The target is a cystatin domain-containing protein from Eumetazoa. Its binding site spans a loop near the N-terminus, the start of a helix, a neighbouring strand and nearby loops, and the binder is a 119-residue nanobody. All structures and outcomes here are computed predictions, with nothing measured at the bench.

Target sequence: MLRGGIGEVKPATPEVQELCNQLKADAEKHSGENYDEFVALEYKTQVVAGTNYFIKVCVGSESYIHLRVYQPLPHTKQPPQLSSCQMSKAKHDEISYF

Starting nanobody: QVQLVESGGGLVQAGGSLRLSCAASGSVSNIINMGWYRQAPGKQRELVAAIYDDGVTLYADSVKGRFTISRDNAKNTVYLQMNSLKPGDTAVYYCNLKQVPNKRAYFYWGQGTQVTVSS

Structure prediction before any mutation:
Amino acid sequence: MLRGGIGEVKPATPEVQELCNQLKADAEKHSGENYDEFVALEYKTQVVAGTNYFIKVCVGSESYIHLRVYQPLPHTKQPPQLSSCQMSKAKHDEISYF
Amino acid sequence: QVQLVESGGGLVQAGGSLRLSCAASGSVSNIINMGWYRQAPGKQRELVAAIYDDGVTLYADSVKGRFTISRDNAKNTVYLQMNSLKPGDTAVYYCNLKQVPNKRAYFYWGQGTQVTVSS
Repeated sequence: MLRGGIGEVKPATPEVQELCNQLKADAEKHSGENYDEFVALEYKTQVVAGTNYFIKVCVGSESYIHLRVYQPLPHTKQPPQLSSCQMSKAKHDEISYF
Repeated sequence: QVQLVESGGGLVQAGGSLRLSCAASGSVSNIINMGWYRQAPGKQRELVAAIYDDGVTLYADSVKGRFTISRDNAKNTVYLQMNSLKPGDTAVYYCNLKQVPNKRAYFYWGQGTQVTVSS
């Protein structure tokens, strides 16, 4: 694919939601917020040594953030890591590389 | 509890068309999206198409221009119009529903309907 080989957008799956749930506290630490809602809507992936996920998350009424999450290869048995966040996103903002 | 019932699968020759339907029943509340996934033998389940509660649609690149997802005005039924079918479209097609009745996401899957495209 183009820059970084980012794939097409897909609806969030239970696995993607669980990935978000594992990193919710890290996202809250970054934003200084406490999220009562943390629902993944859609995502894109990038193949690396593991997978980068770029995930649109609804955090409340008309409140959205984008997460970049690195999932190491399964055999390493390493946990996912929150690489960065974009705050104050709109519902229809396109997920882009960051 | 939500139940999803797929219908419309079958055997069709290459170039043909099929229309899949999926009806949701039970405790349906605050649907985020409905959609179709497929799984061919020996392959992982893959997205085919999805439609969100606001009407936005997503399609896998492999089906763009050939498949169309839509929802019934009754709201709890989703359709997949599959045109120009290819043998590579042969798979079990699964309906999926995601809802958020109380700030937590719940995912539901149908039992699947077989689509077989002969050359």

Numbering is sequential along each chain and follows no antibody scheme. In the starting model, the nanobody's framework L47 and CDR2 residues Y52 and L58 gather around target P11. Its D54 pairs with target K91, and its D61 lies near target E8. In CDR3, K98, V100 and K103 follow the target from D36 to A40, while F107 meets the helix. Every substitution is in the nanobody and is judged against the parent sequence, the best design so far.

## Variant 1

Y52→K/L58→H is predicted to bind far worse. In the parent, Y52 rests on target P11 and hydrogen-bonds to E42 and the L41 backbone, while L58 covers target V9, K10 and P11. The variant has no reliable pose, perhaps because two more polar side chains suit this proline-centred patch poorly.

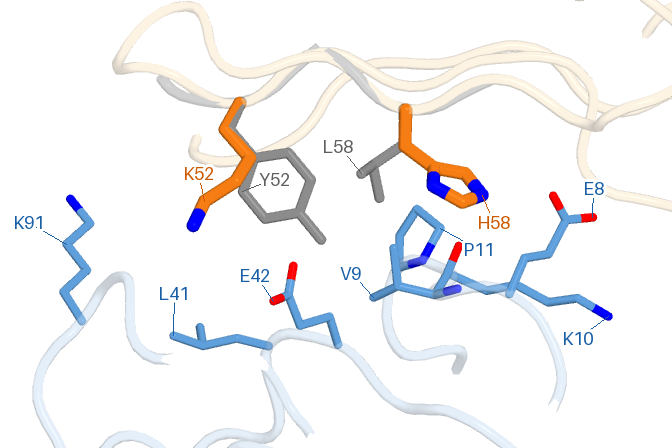
Y52→K/L58→H is overlaid on the parent pose near target P11, L41 and E42, with old side chains gray, new ones orange and target residues blue. In every panel, a dashed line is a polar contact in that particular model; the text goes by what most predictions agree on, which may be fewer bonds.

## Variant 2

A50→M/Y52→F is predicted to weaken binding greatly, and cannot be placed with confidence. Phenylalanine keeps the ring of Y52 but lacks its hydrogen-bonding hydroxyl, and methionine adds bulk where A50 only grazes target P11. Either CDR2 change could be responsible.

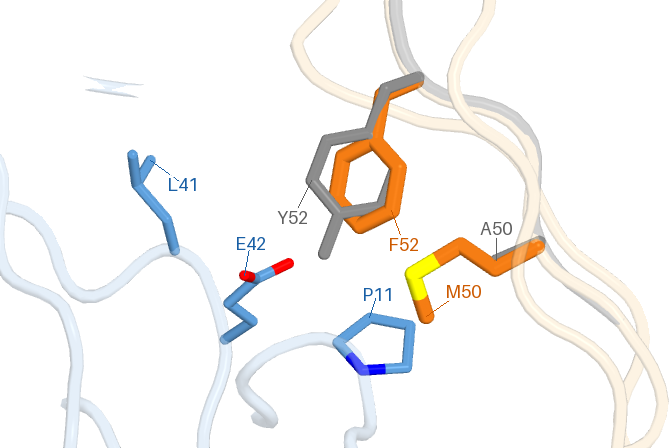
A50→M/Y52→F is overlaid on the parent pose beside target P11, L41 and E42.

## Variant 3

D53→I/F107→D is expected to reduce affinity sharply. Nanobody D53 hardly reaches target K91, whereas F107 lies against target T13, P14 and Q17. No dependable pose emerges. Trading that ring for a short acid is a plausible cause, though it is not isolated here.

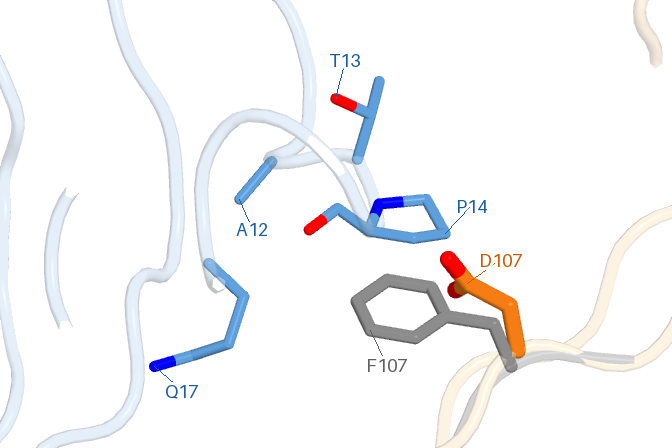
F107→D is shown on the parent pose with target T13, P14 and Q17.

## Variant 4

V56→S is predicted to leave binding about the same. In CDR2, valine only brushes target H92 and serine makes no consistent contact, suggesting a peripheral position. Nanobody Y52 gains packing against target E42, but the parent sequence stays.

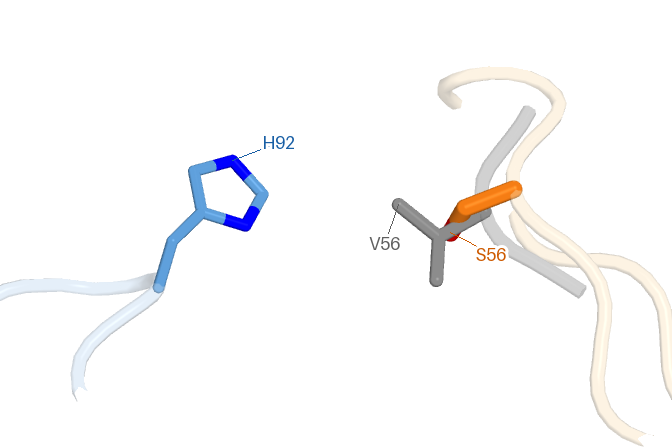
V56→S is shown beside target H92.

## Variant 5

A105→Y is predicted to destabilize the complex severely. This CDR3 alanine sits just within reach of target Q17 and V39, and with tyrosine there is no trustworthy pose. A residue with little contact may still have little room to grow.

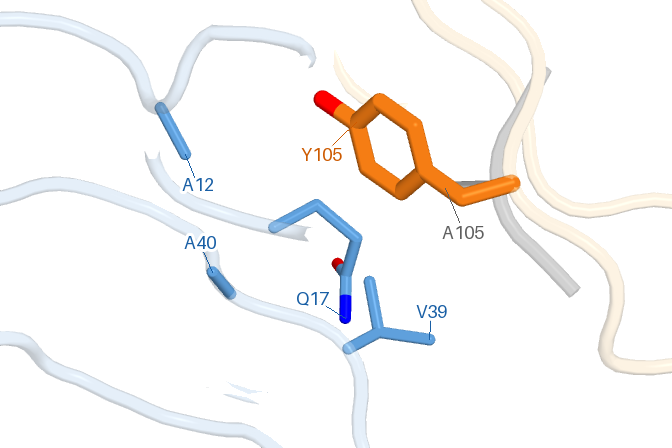
A105→Y is overlaid on the parent pose near target Q17 and V39.

## Variant 6

A50→S/Y52→I/V100→K is predicted to impair binding badly, leaving the pose uncertain. Isoleucine cannot reproduce the hydrogen bonds of Y52, lysine brings charge where V100 meets the nonpolar target V39, and serine adds polarity near target P11. Their effects cannot be separated.

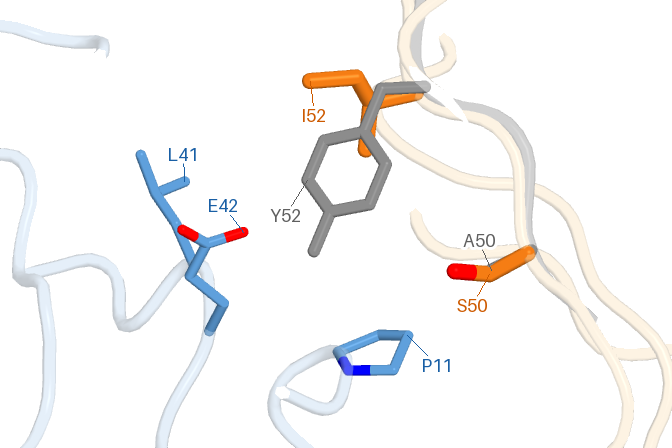
A50→S and Y52→I appear on the parent pose with target P11, L41 and E42.

## Variant 7

L58→M is predicted to strengthen binding. Methionine keeps leucine's contacts with target V9, K10 and P11 and also reaches E42. Its longer, flexible side chain probably helps it span loop and strand while remaining nonpolar. M58 enters the parent sequence.

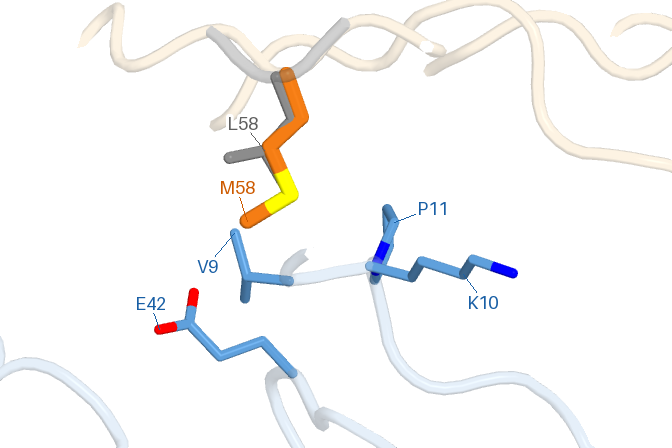
L58→M is shown with target V9, K10, P11 and E42.

## Variant 8

With D53→Y/D54→A/F107→H, the nanobody is predicted to bind much worse. In the current parent, D53 has no stable contact and D54 only skims target K91 and H92. The variant's pose is unresolved, but a smaller, more polar histidine may replace F107 poorly against target P14.

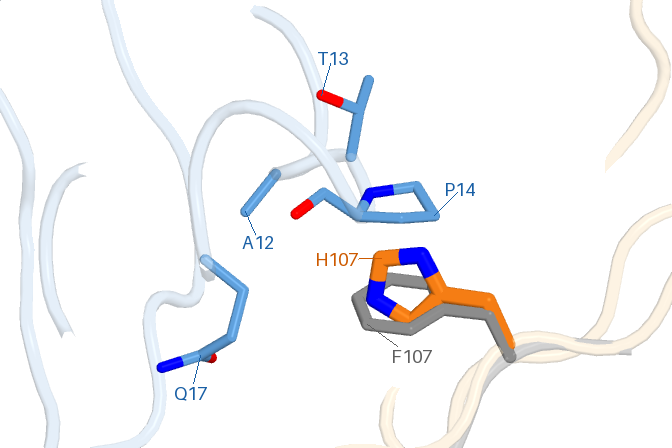
F107→H is overlaid on the parent pose beside target T13, P14 and Q17.

## Variant 9

D53→S/F107→W is expected to enhance affinity. Tryptophan preserves the packing against target T13, P14 and Q17 and adds a hydrogen bond to the A12 backbone, presumably through its indole NH. Nanobody position 53 has no steady contact before or after, so W107 is the likelier contributor, though that is unproven. Both substitutions are carried forward.

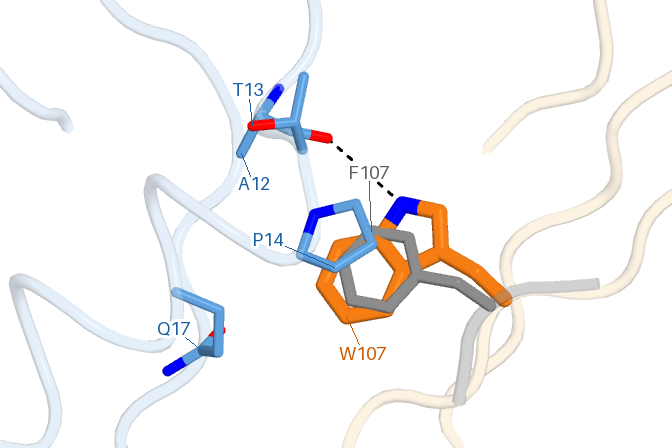
F107→W is shown with target A12, T13, P14 and Q17.

## Variant 10

M58→T/K103→V/W107→Y is predicted to weaken binding drastically, and yields no credible pose. Three contact points change together. Threonine shortens the side chain over target V9 to P11, valine cannot keep the salt bridge from K103 to target D36, and tyrosine offers the helix a smaller ring system.

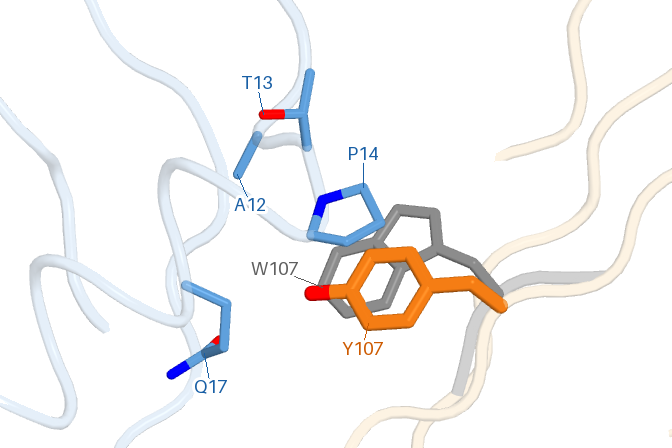
W107→Y appears on the parent pose near target A12, P14 and Q17.

## Variant 11

A50→K/K103→S is predicted to destabilize the complex greatly. Lysine may crowd target P11, which A50 scarcely touches, and serine gives up the charge and length that K103 uses against target D36 and E37. Without a reliable pose, both explanations remain tentative.

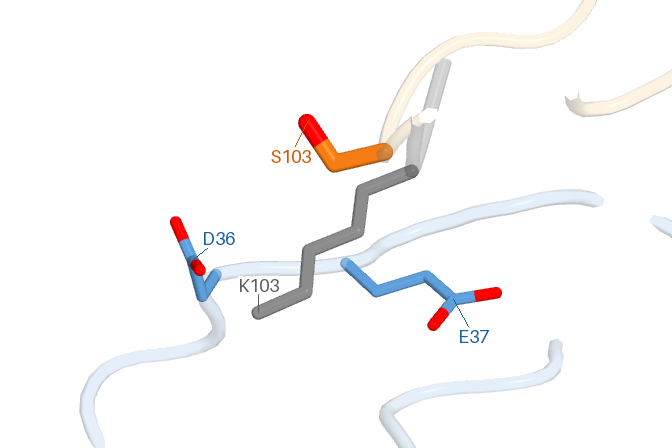
K103→S is overlaid on the parent pose beside target D36 and E37.

## Variant 12

I32→V/Y52→W/K98→M is predicted to improve binding. In this parent, Y52 offers only its hydrogen bond to the target L41 backbone, whereas W52 lies against target P11, L41 and E42. Nanobody M98 loses lysine's hydrogen bond to the target A40 backbone and merely grazes V39 and A40, while CDR1 position 32 still just brushes target L41. Broader packing may outweigh the lost bonds, but the credit belongs to the set. All three join the parent sequence.

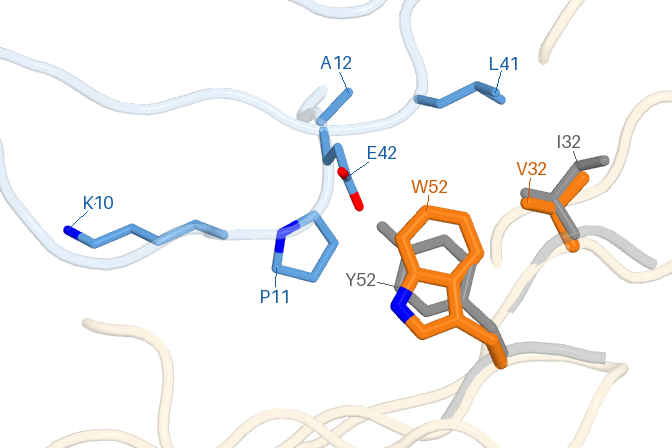
I32→V and Y52→W are shown with target P11, L41 and E42.

## Variant 13

V32→L/N33→T/R104→G is expected to reduce affinity. In CDR1, L32 and T33 now press against target L41 and P11 respectively, but G104 in CDR3 loses arginine's hydrogen bond to the target D36 backbone. Nanobody W52 trades its packing on target L41 and E42 for V9, K10 and a hydrogen bond to E42, and nanobody L47 loses target P11. New contacts may thus displace more useful ones.

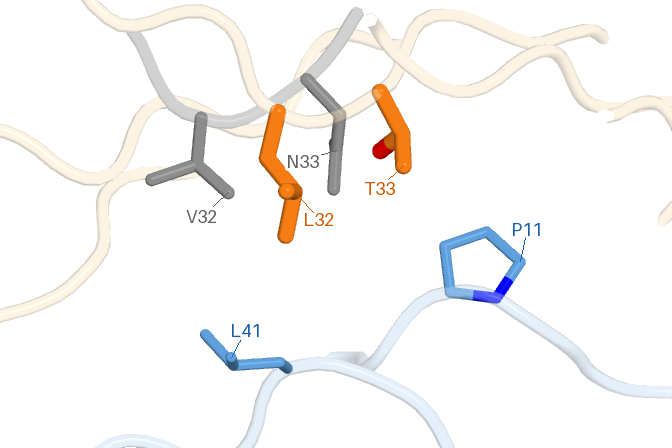
V32→L and N33→T are shown beside target P11 and L41.

## Variant 14

R104→E leaves predicted binding essentially unchanged. The hydrogen bond to the target D36 backbone disappears, and glutamate finds no lasting partner. That bond therefore seems dispensable, and its loss is unlikely to explain variant 13 alone. The parent sequence keeps R104.

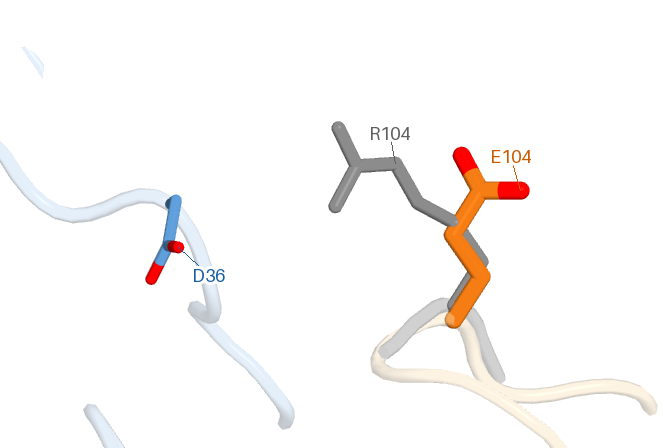
R104→E is shown near target D36.

## Variant 15

M58→L/W107→E is predicted to impair binding severely. Nanobody L58 covers only target V9 and P11, and E107 retains only target P14 from tryptophan's broad footprint. The pose shifts, breaking the salt bridge from K103 to target D36, among other contacts. Gains elsewhere, including a bridge from nanobody D54 to target K91, evidently do not compensate.

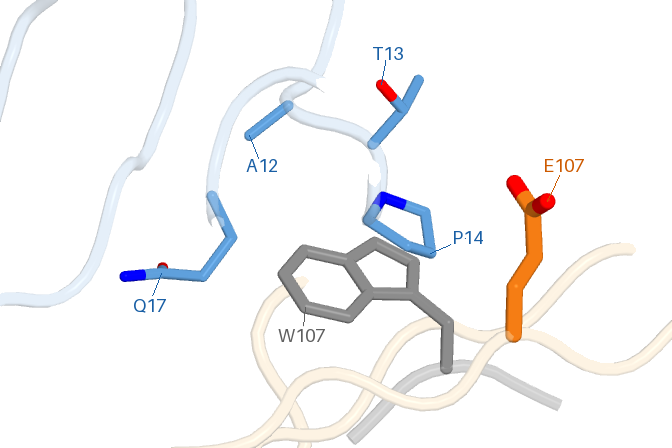
W107→E is shown with target A12, T13, P14 and Q17.

## Variant 16

N33→H/W52→R is predicted to bind about as well as the parent sequence, which is retained. Arginine replaces tryptophan's packing with a salt bridge to target E42 and a hydrogen bond to target H92, though it approaches the like-charged target K56. Nanobody H33 meanwhile settles against target P11, so the pair may share the job W52 does.

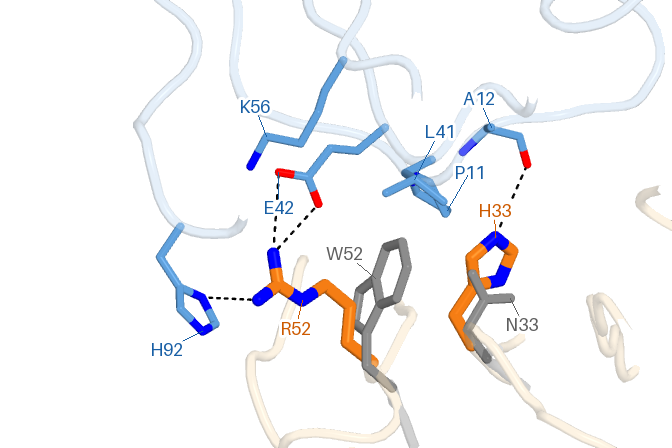
N33→H/W52→R is shown with target P11, E42, K56 and H92.

## Variant 17

M98→L is predicted to weaken binding. Methionine lightly touches target V39 and A40, and leucine only A40. Branching may fit less well here, but such faint contacts do not really explain the result.

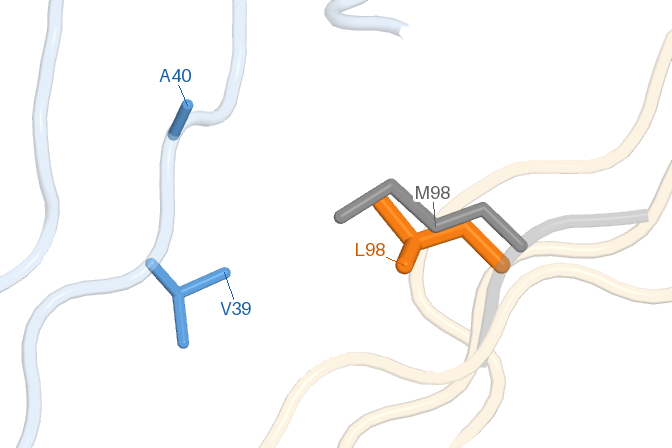
M98→L is shown beside target V39 and A40.

## Variant 18

W107→R is expected to reduce affinity steeply. Arginine keeps target P14 but loses T13, Q17 and both the packing and hydrogen bond at A12. The pose moves, and nanobody L47 and V100 lose their packing on target K10 and V39 respectively. This single substitution suggests that the flat indole helps position the whole nanobody.

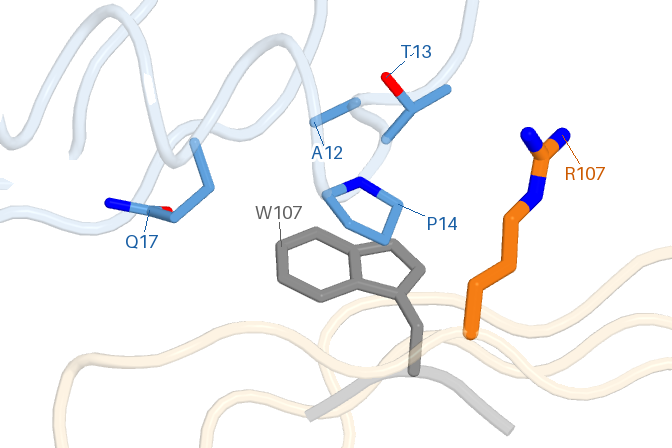
W107→R is shown with target A12, T13, P14 and Q17.

## Variant 19

A105→K is predicted to bind far worse, with no dependable pose. Alanine only skims target Q17 and V39, yet lysine fares as poorly as tyrosine does. Since the two differ so much in chemistry, size is the likely problem.

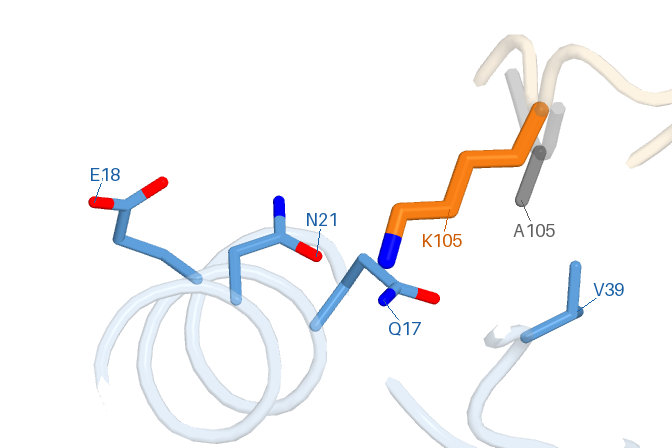
A105→K is overlaid on the parent pose near target Q17, E18, N21 and V39.

## The final design

The best design is variant 12, which carries I32→V/Y52→W/D53→S/L58→M/K98→M/F107→W relative to the start. It is predicted to bind far better than the starting nanobody, and its interface is modelled with confidence.

Final nanobody: QVQLVESGGGLVQAGGSLRLSCAASGSVSNIVNMGWYRQAPGKQRELVAAIWSDGVTMYADSVKGRFTISRDNAKNTVYLQMNSLKPGDTAVYYCNLMQVPNKRAYWYWGQGTQVTVSS

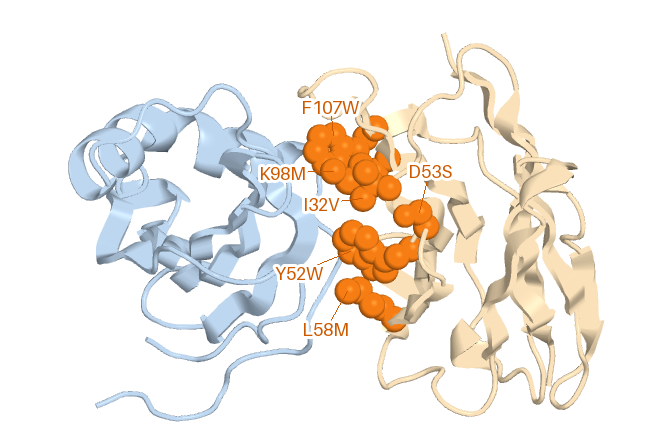
The final complex shows the target in pale blue and the nanobody in pale orange, with side chains that differ from the start as orange spheres.

## What the target wants

The predictions favor broad packing around two target prolines. At target P14, they favor tryptophan at nanobody position 107, covering the start of the helix and hydrogen-bonding to the A12 backbone. Around target P11, they favor nanobody L47, a flexible M58 that also reaches target E42, and a large aromatic at 52, although R52 paired with H33 does comparably well. The best design also keeps a nonpolar V100 on target V39 and a positive K103 against target D36, though neither is tested alone.

Nanobody positions 56 and 104 tolerate the single substitutions tried. The predictions argue against bulky residues at 105, charged residues at 107 and leucine in place of M98. More tentatively, since these changes come only in combination, they also disfavor smaller rings at 107 and replacing A50.